Q: What surface of the target does the binder cover?

A: The target is a Bacillales transcriptional regulator of the AraC family, and the site is a largely hydrophobic group of helices beside an exposed strand. Every structure and binding outcome here is computed, not measured.

Q: The target reads: MPKVYPQGLPMIRNRHAGYVMDADLALINAMARLVDCLSSPGDDHLIAPLITDEIFIRLLRSPIGVYVAETVFAESNVQRVVKAIDWLQNNFSQPFKIADLAEMVHLSESSFREHFKSVTAMSPLQYRNVLRLQEARRLMLSNQMDATTACRIVGYASDSQFSREYSRFFGSPPNRDITRWRQKDGI

The starting minibinder reads: MDVEKLIEDPEELRSLLNDGFKDFARRHFGPDDDKPAHMLLNPFPVPDEDGDPRVRLRVYLVRVS

A model of the two together, with the target as the first chain:
């Protein structure tokens, strides 16, 4: 939930370039590892640049990534990829062709796939599938929605395909995962 | 994981992140980039109603012509 909604985020209008977002565990971990590099002689020049790349990729993939790219990379391929990410975050449940998304952000399909993977470490299709699974889980947890209904809402046509991909991604089938959460809340 | 170190927000951490951001941009878009931009990341704690601490991230973006 907090990862999808940047709580307390001031919207950039005409005057401000400040944002507040929730830091997920992966981002917190990356920042903590970077701090450790500052305390460890010899690691700060070799390891720190790799960790900063991870941090920036995670920021560009976050809900504020569009604003970061617009401020820093105006009229750039990074900005175009981040705009595609923003579109996917709002449209992942709808059918679409990757070629149409590439055209929408003014890239050839091959350039789009290359830059998207360079920025996100995923193909556009993989990214959409992750969004669908994360949203389905959110719907089931926050609204007590059943798995069949969540499956349909996020764009899966097959309950069996949804269950397999959910299990692969989260490590547990949808119904078992939800039951575990309900018992955790009910203690 | 030691969240307190992030909250102290040391100047060297901010410098590393800003320099890494510029280097990331240069590597992906080359020397014709429309730099210069700076990004400051300030983690801060949020009061936790359930006993688990949360960290939020304040992001400041400054563009220099």
């Amino acid at each position: 939930m907090p990862k999808v909604y940047p709580q307390g985020l001031p919207m950039i209008r005409n005057r401000h370039a400040g944002y507040v977002m929730d830091a997920d565990l992966a981002l917190i971990n990356a920042m903590a590892r970077l701090v450790d590099c500052l305390s460890s002689p010899g690691d700060d020049h070799l390891i720190a640049p790799l960790i900063t790349d991870e941090i920036f990729i995670r920021l560009l993939r976050s809900p504020i990534g569009v604003y970061v790219a617009e401020t820093v990379f105006a009229e750039s391929n990074v900005q175009r990829v981040v705009k595609a990410i923003d579109w996917l975050q709002n449209n992942f449940s709808q059918p679409f062709k990757i070629a149409d998304l590439a055209e929408m952000v003014h890239l050839s399909e091959s350039s789009f796939r290359e830059h998207f993977k360079s920025v996100t470490a995923m193909s556009p299709l993989q990214y959409r599938n992750v969004l669908r699974l994360q949203e389905a889980r959110r719907l089931m947890l926050s609204n007590q929605m059943d798995a069949t209904t969540a499956c349909r809402i996020v764009g899966y046509a097959s309950d069996s395909q949804f269950s397999r991909e959910y299990s692969r991604f989260f490590g547990s089938p949808p119904n078992r995962d939800i039951t575990r959460w309900r018992q955790k809340d009910g203690i | 994981m030691d969240v307190e170190k992030l909250i102290e927000d040391p100047e060297e951490l901010r410098s590393l992140l800003n320099d890494g951001f510029k280097d990331f941009a240069r590597r992906h878009f080359g020397p014709d980039d429309d730099k210069p931009a700076h990004m400051l990341l300030n983690p801060f704690p949020v009061p936790d109603e359930d006993g688990d601490p949360r960290v939020r991230l304040r992001v400041y973006l400054v563009r220099v012509s």

What do binder mutations Ile7Leu, Leu13Ile and Tyr60Asp do?

A: The start has no reliable pose to take contacts from. Computed binding holds level, so the start remains the template, the design that further mutations build on. Ile13 lies against target Leu34, Val35 and Leu38, Asp60 grazes the target strand, and Leu7 finds no steady partner.

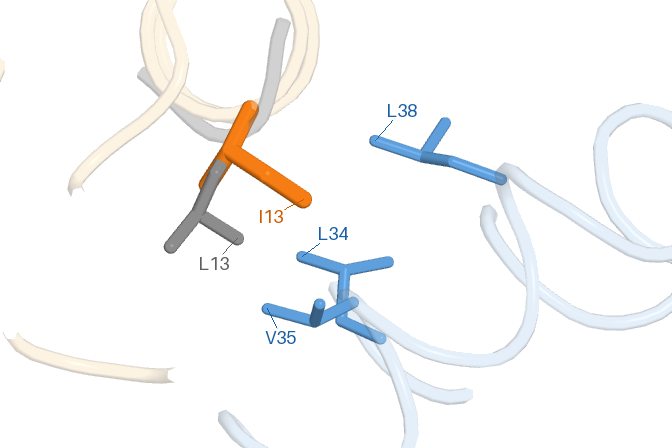
Leu13Ile by target Leu34, Val35 and Leu38, with old side chains gray, new ones orange and target residues blue. Throughout, dashed lines are the polar contacts of just the one model drawn; only those that persist from model to model count as bonds in the text.

Q: What about Leu6Val and Gly20Asn, in the first and second helices, with Ser65Asn at the tail?

A: Computed binding goes up sharply, and this becomes the template. Val6 meets target Met31 and Ala32, Asn20 meets Thr52, and Asn65 hardly reaches the target. The helix contacts may settle the pose, though no mutation is isolated.

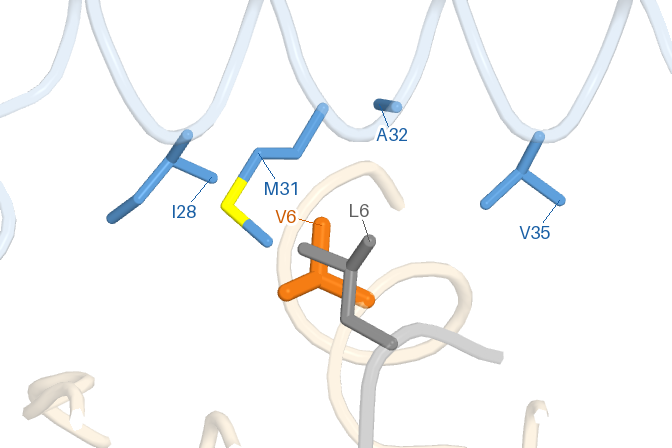
Leu6Val with target Ile28, Met31, Ala32 and Val35.

Q: And Ala37Pro, Met39Leu and Arg63Leu?

A: Loop residue Ala37 grazes target Val72, Met39 in the first strand touches Phe56, Leu59 and Val68, and Arg63 in the second hydrogen-bonds to the backbones of Arg15 and Val72. Computed binding goes down. Pro37 rests on Val72, but Leu39 keeps only Phe56 and Leu63 loses steady contact. Branched leucine may lack methionine's reach.

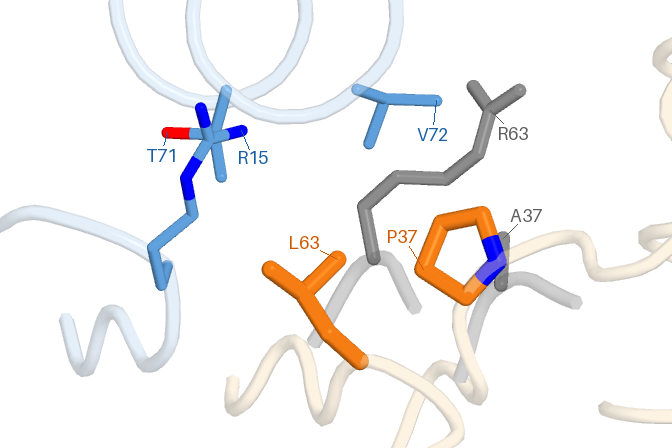
Arg63Leu and Ala37Pro near target Arg15, Thr71 and Val72.

Q: Suppose Arg63Leu comes with Leu57Val and Tyr60Asp, all on the second strand?

A: Leu57 touches target Met21, Ala23, Leu27 and Met31, while Tyr60 skims Ala17 and Gly18. Predicted binding falls. Asp60 hydrogen-bonds to target His16 and Leu63 lies against Arg15, Thr71 and Val72, but Val57 keeps only its backbone bond to Met21. Valine may be too short there.

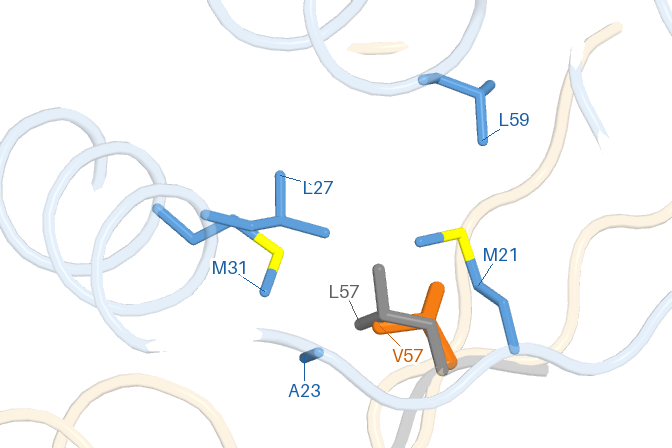
Leu57Val among target Met21, Ala23, Leu27, Met31 and Leu59.

Q: How do Asp9Asn, Leu41Phe, Tyr60Asp and Leu61Ile fare?

A: Asp9, between the helices, has no steady partner. Leu41 touches target Leu59, and Leu61 touches Val68, Thr71 and Val72. Computed binding goes up, and all four join the template. Asn9 reaches target Val35, Phe41 adds Phe56 and Ile61 adds Tyr19, while Asp60 stays peripheral. Broader hydrophobic coverage is a plausible cause.

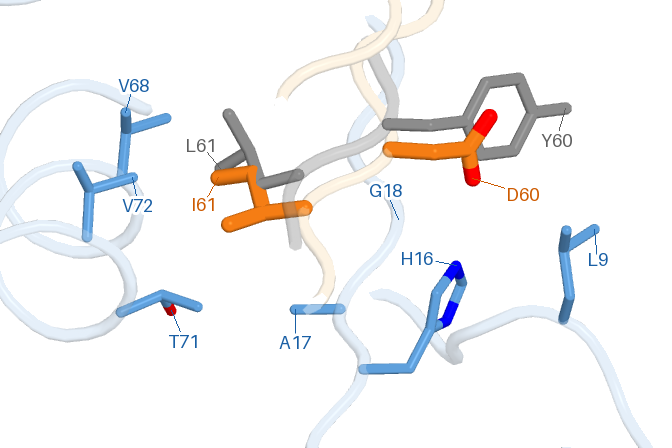
Leu61Ile and Tyr60Asp near target His16, Ala17, Val68, Thr71 and Val72.

Q: What follows from Lys5Leu, Phe21Asp, Leu57Ile and Asn65Tyr?

A: Lys5 forms a salt bridge with target Asp36, Phe21 sits on Phe56 and Val72, Leu57 touches Met31, and Asn65 is free. Computed binding goes down steeply, leaving no reliable pose. Burying aspartate in place of an aromatic ring is probably costly, and leucine cannot form the salt bridge.

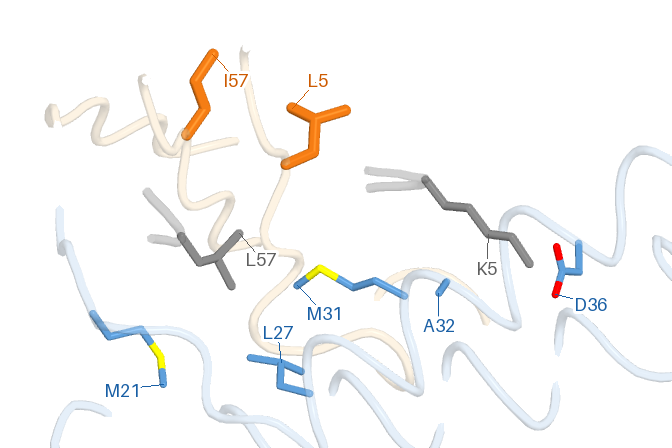
Lys5Leu and Leu57Ile, overlaid on the template's pose, with target Met21, Met31, Ala32 and Asp36.

Q: And Lys5Gln, Leu17Phe and Phe21His?

A: Leu17, in the second helix, touches target Leu34, Thr52, Ile55 and Phe56, the last shared with binder Phe21. Computed binding goes down. Gln5 hydrogen-bonds to target Asp36 and Ala32, Phe17 loses Leu34, and His21 only brushes Thr52. Position 21 again seems to suffer from polarity.

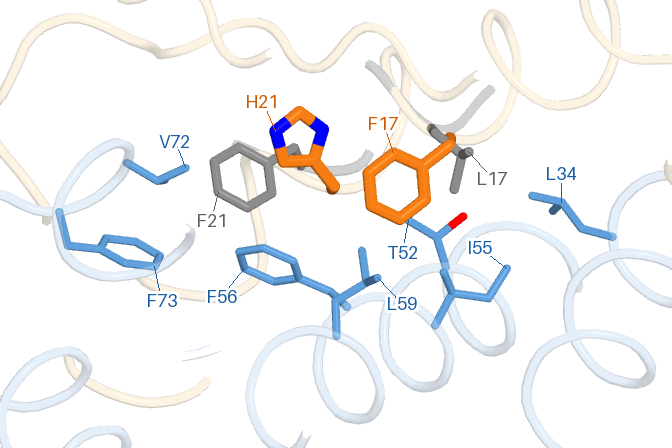
Leu17Phe and Phe21His with target Leu34, Thr52, Ile55, Phe56 and Val72.

Q: What of Leu17Asp, Arg27Gln and Asn65Gln?

A: Leu17 occupies that mostly nonpolar patch, Arg27 pairs with target Asp53, and Asn65 has no partner. Predicted binding drops a long way, and no pose is dependable. A buried charge and a missing salt bridge could both contribute.

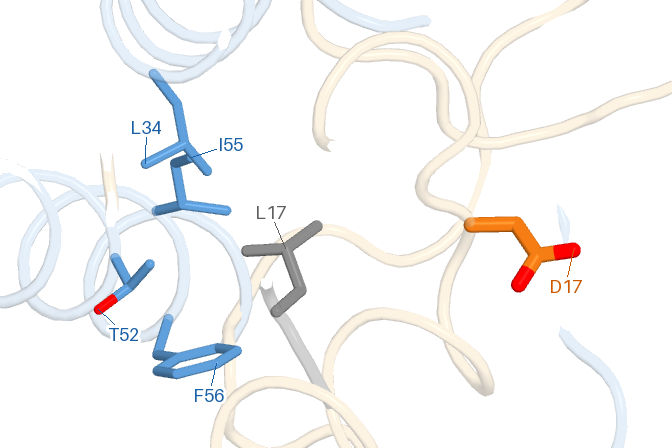
Leu17Asp, overlaid on the template's pose, with target Leu34, Thr52, Ile55 and Phe56.

Q: Then Arg27Gln with Phe29Tyr, Arg56Lys and Arg63Thr?

A: Phe29 touches target Leu60 and Phe73, Arg56 pairs with Asp22, and Arg63 bonds to the Thr71 and Val72 backbones. Computed binding goes down heavily. Lys56 preserves its salt bridge, but Gln27 scarcely reaches target Asp53, Tyr29 loses Leu60, and Thr63 has just a backbone bond to Arg15. These losses may add up.

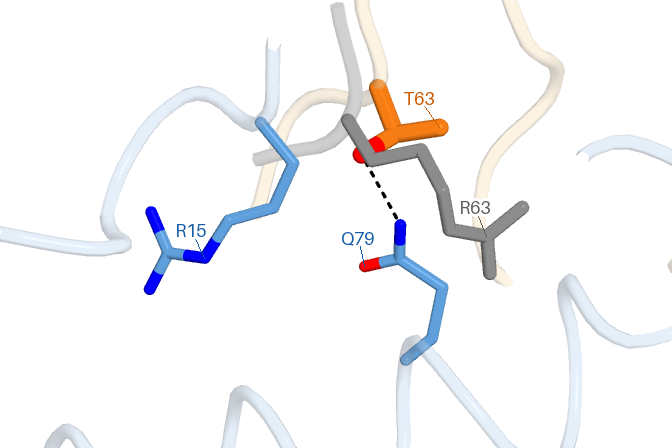
Arg63Thr with target Arg15 and Gln79.

Q: What happens with Leu13Ile, Leu17Val and Val64Pro?

A: Leu13 touches target Met31, Leu34 and Val35, Leu17 holds its patch, and Val64 in the tail is free. Computed binding goes up, giving a new template. Ile13 loses target Leu34, Val17 keeps only Phe56, and Pro64 stays free, while binder Pro43 reaches target Met31. The contacts do not readily explain the gain.

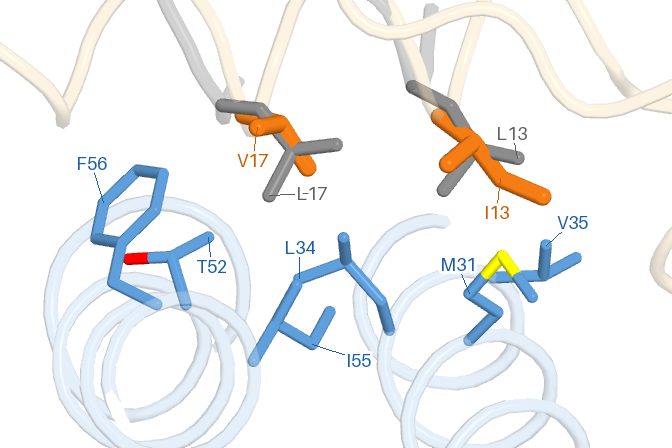
Leu17Val and Leu13Ile with target Met31, Leu34, Val35 and Phe56.

Q: How about Val17Arg, Phe44Trp and Ile61Leu?

A: Val17 rests on target Phe56, Phe44 skims Val20, and Ile61 touches Val68, Thr71 and Val72. Predicted binding plunges, with no trustworthy pose. Like aspartate before it, arginine at 17 probably puts charge where the target is oily.

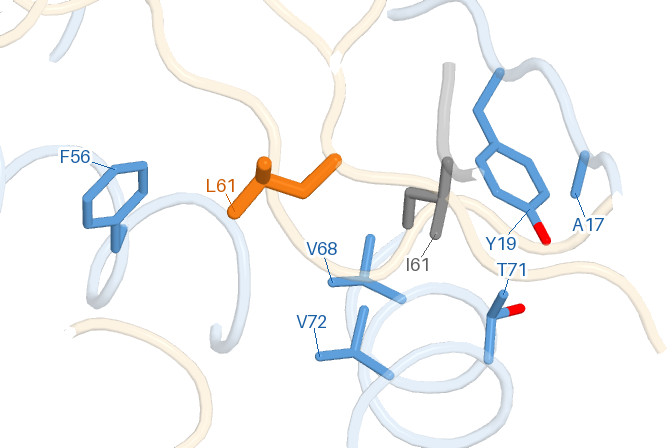
Ile61Leu, overlaid on the template's pose, with target Tyr19, Val68, Thr71 and Val72.

Q: And Asp2Ala, Asn20Gly and Arg63Leu?

A: Asp2 hydrogen-bonds to target Asn29, Asn20 touches Pro49 and Thr52, and Arg63 links Arg15, Thr71 and Val72. Computed binding goes far down, and the pose becomes uncertain. Alanine cannot make that hydrogen bond, and glycine, also present in the start, may loosen the second helix.

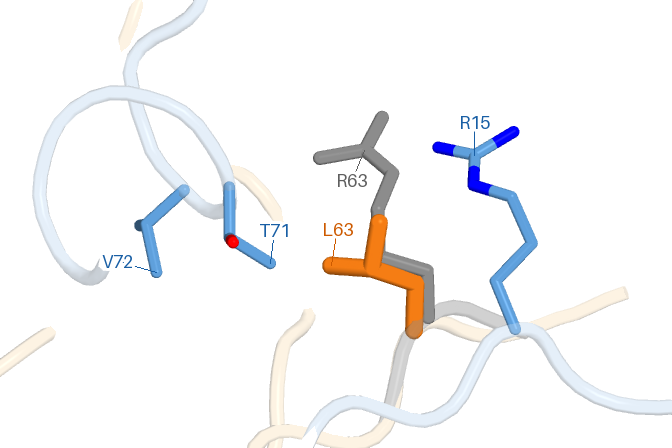
Arg63Leu near target Arg15, Thr71 and Val72.

Q: What if Phe41Leu and Ile61Leu restore two starting residues?

A: Phe41 touches target Met31, Ile55 and Leu59, and Ile61 sits by Val68, Thr71 and Val72. Computed binding is about unchanged, so the template stays. Leu41 makes lighter contact and Leu61 loses Val72, while the binder's first helix gains target Ile28 and Val35. Both positions appear to tolerate different hydrophobic shapes.

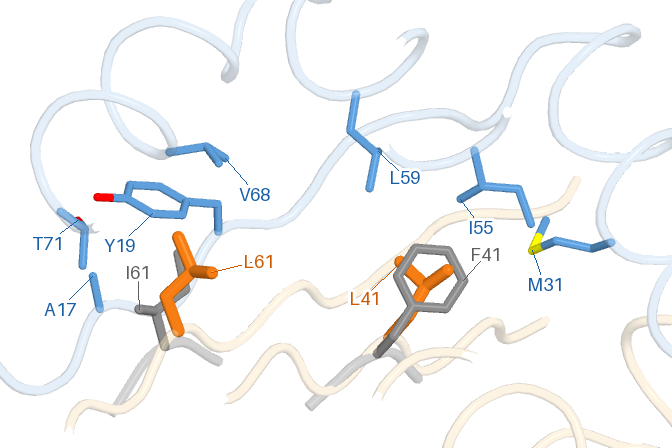
Ile61Leu and Phe41Leu with target Met31, Ile55, Leu59, Val68 and Thr71.

Q: What do Ile13Ala, Arg58Glu and Asn65Asp do?

A: Ile13 touches target Met31 and Val35, Arg58 lies on Val20, and Asn65 grazes Arg15. Computed binding goes down markedly. Ala13 hardly reaches the target helix, Glu58 keeps Val20, and Asp65 stays marginal. Lost bulk at 13 is a likely cause, though added negative charge may matter too.

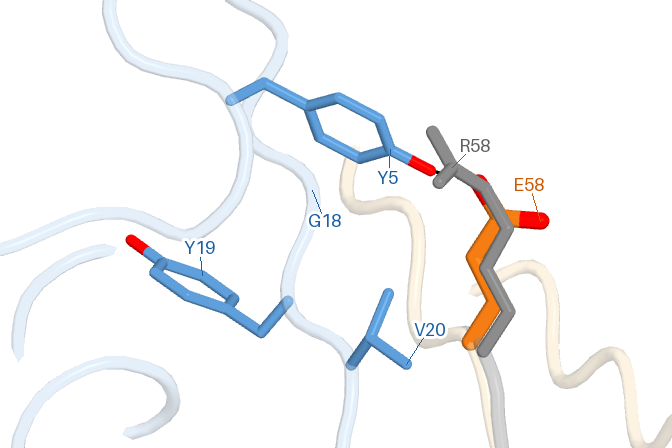
Arg58Glu with target Tyr5, Gly18, Tyr19 and Val20.

Q: And Ile61Val with Arg63Leu?

A: Ile61 touches target Val68, Thr71 and Val72, and Arg63 bonds to the backbones of the latter two. Computed binding goes up, and both enter the template. Val61 loses Val68, while Leu63 gives up those bonds but lies against Arg15 and Thr71. Both keep their strand pairing. Removing positive charge beside target Arg15 may help, but Arg63Leu also appears in three declining variants, so its companions seem to matter.

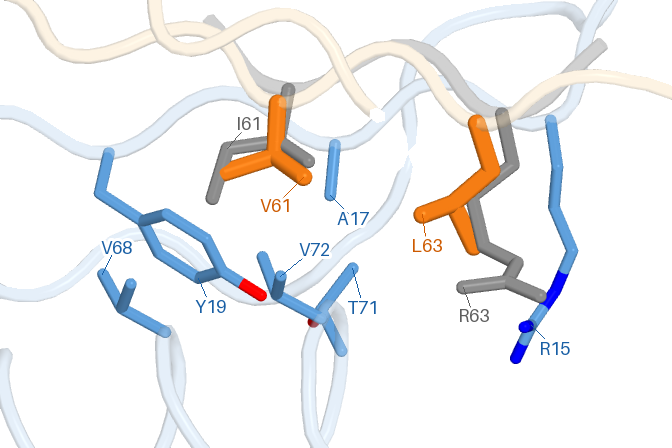
Ile61Val and Arg63Leu with target Arg15, Ala17, Val68, Thr71 and Val72.

Q: What about Asn20Ile, Val61Ile and Val62Ser?

A: Asn20 touches target Pro49 and Thr52, Val61 touches Thr71 and Val72, and Val62 rests on His16. Predicted binding falls substantially. Ile20 trades target Pro49 for Phe56, Ile61 adds Tyr19 and Val68, and Ser62 only skims Arg15 and His16. Since earlier templates accommodate Ile61, suspicion falls on the other two, with serine perhaps weakening the strand.

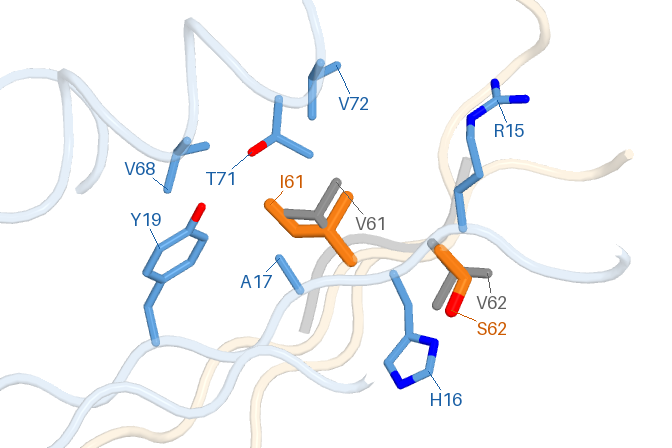
Val61Ile and Val62Ser with target Arg15, His16, Tyr19, Val68 and Val72.

Q: Which design comes out best?

A: The template completed by Ile61Val and Arg63Leu, whose computed binding is far above the start's: MDVEKVIENPEEIRSLVNDNFKDFARRHFGPDDDKPAHMLFNPFPVPDEDGDPRVRLRVDVVLPN

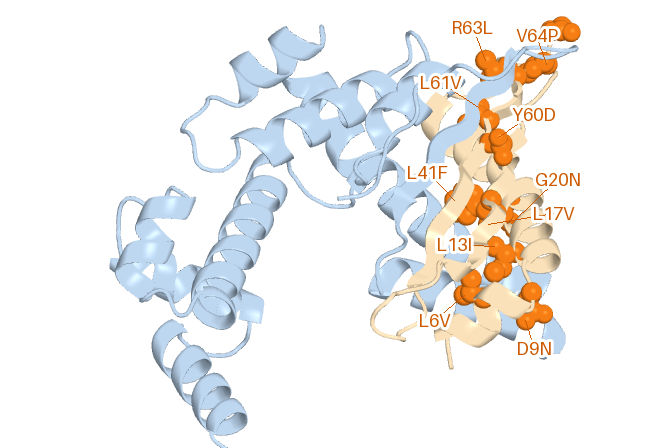
The final complex, with the target pale blue, the binder pale orange and side chains that differ from the start as orange spheres.

Q: What does this target want from a binder?

A: The predictions favor a strand, binder positions 55 to 63, paired backbone to backbone with target Arg15 to Ala23, with leucine at 57 and aliphatic side chains at 61 and 62. They also favor hydrophobic cover for the target helices: binder Val6 and Ile13 around target Met31, and binder Val17, Phe21 and Phe24 on target Phe56, supported by binder Met39 and Phe41.

At the rim, binder Lys5, Arg27 and Arg56 pair with target Asp36, Asp53 and Asp22, while binder Asp2 and Asn20 meet target Asn29 and Thr52. The predictions argue against charge at 17, polarity at 21, alanine at 13 and removing those rim contacts, although each lesson comes from mutations made in combination.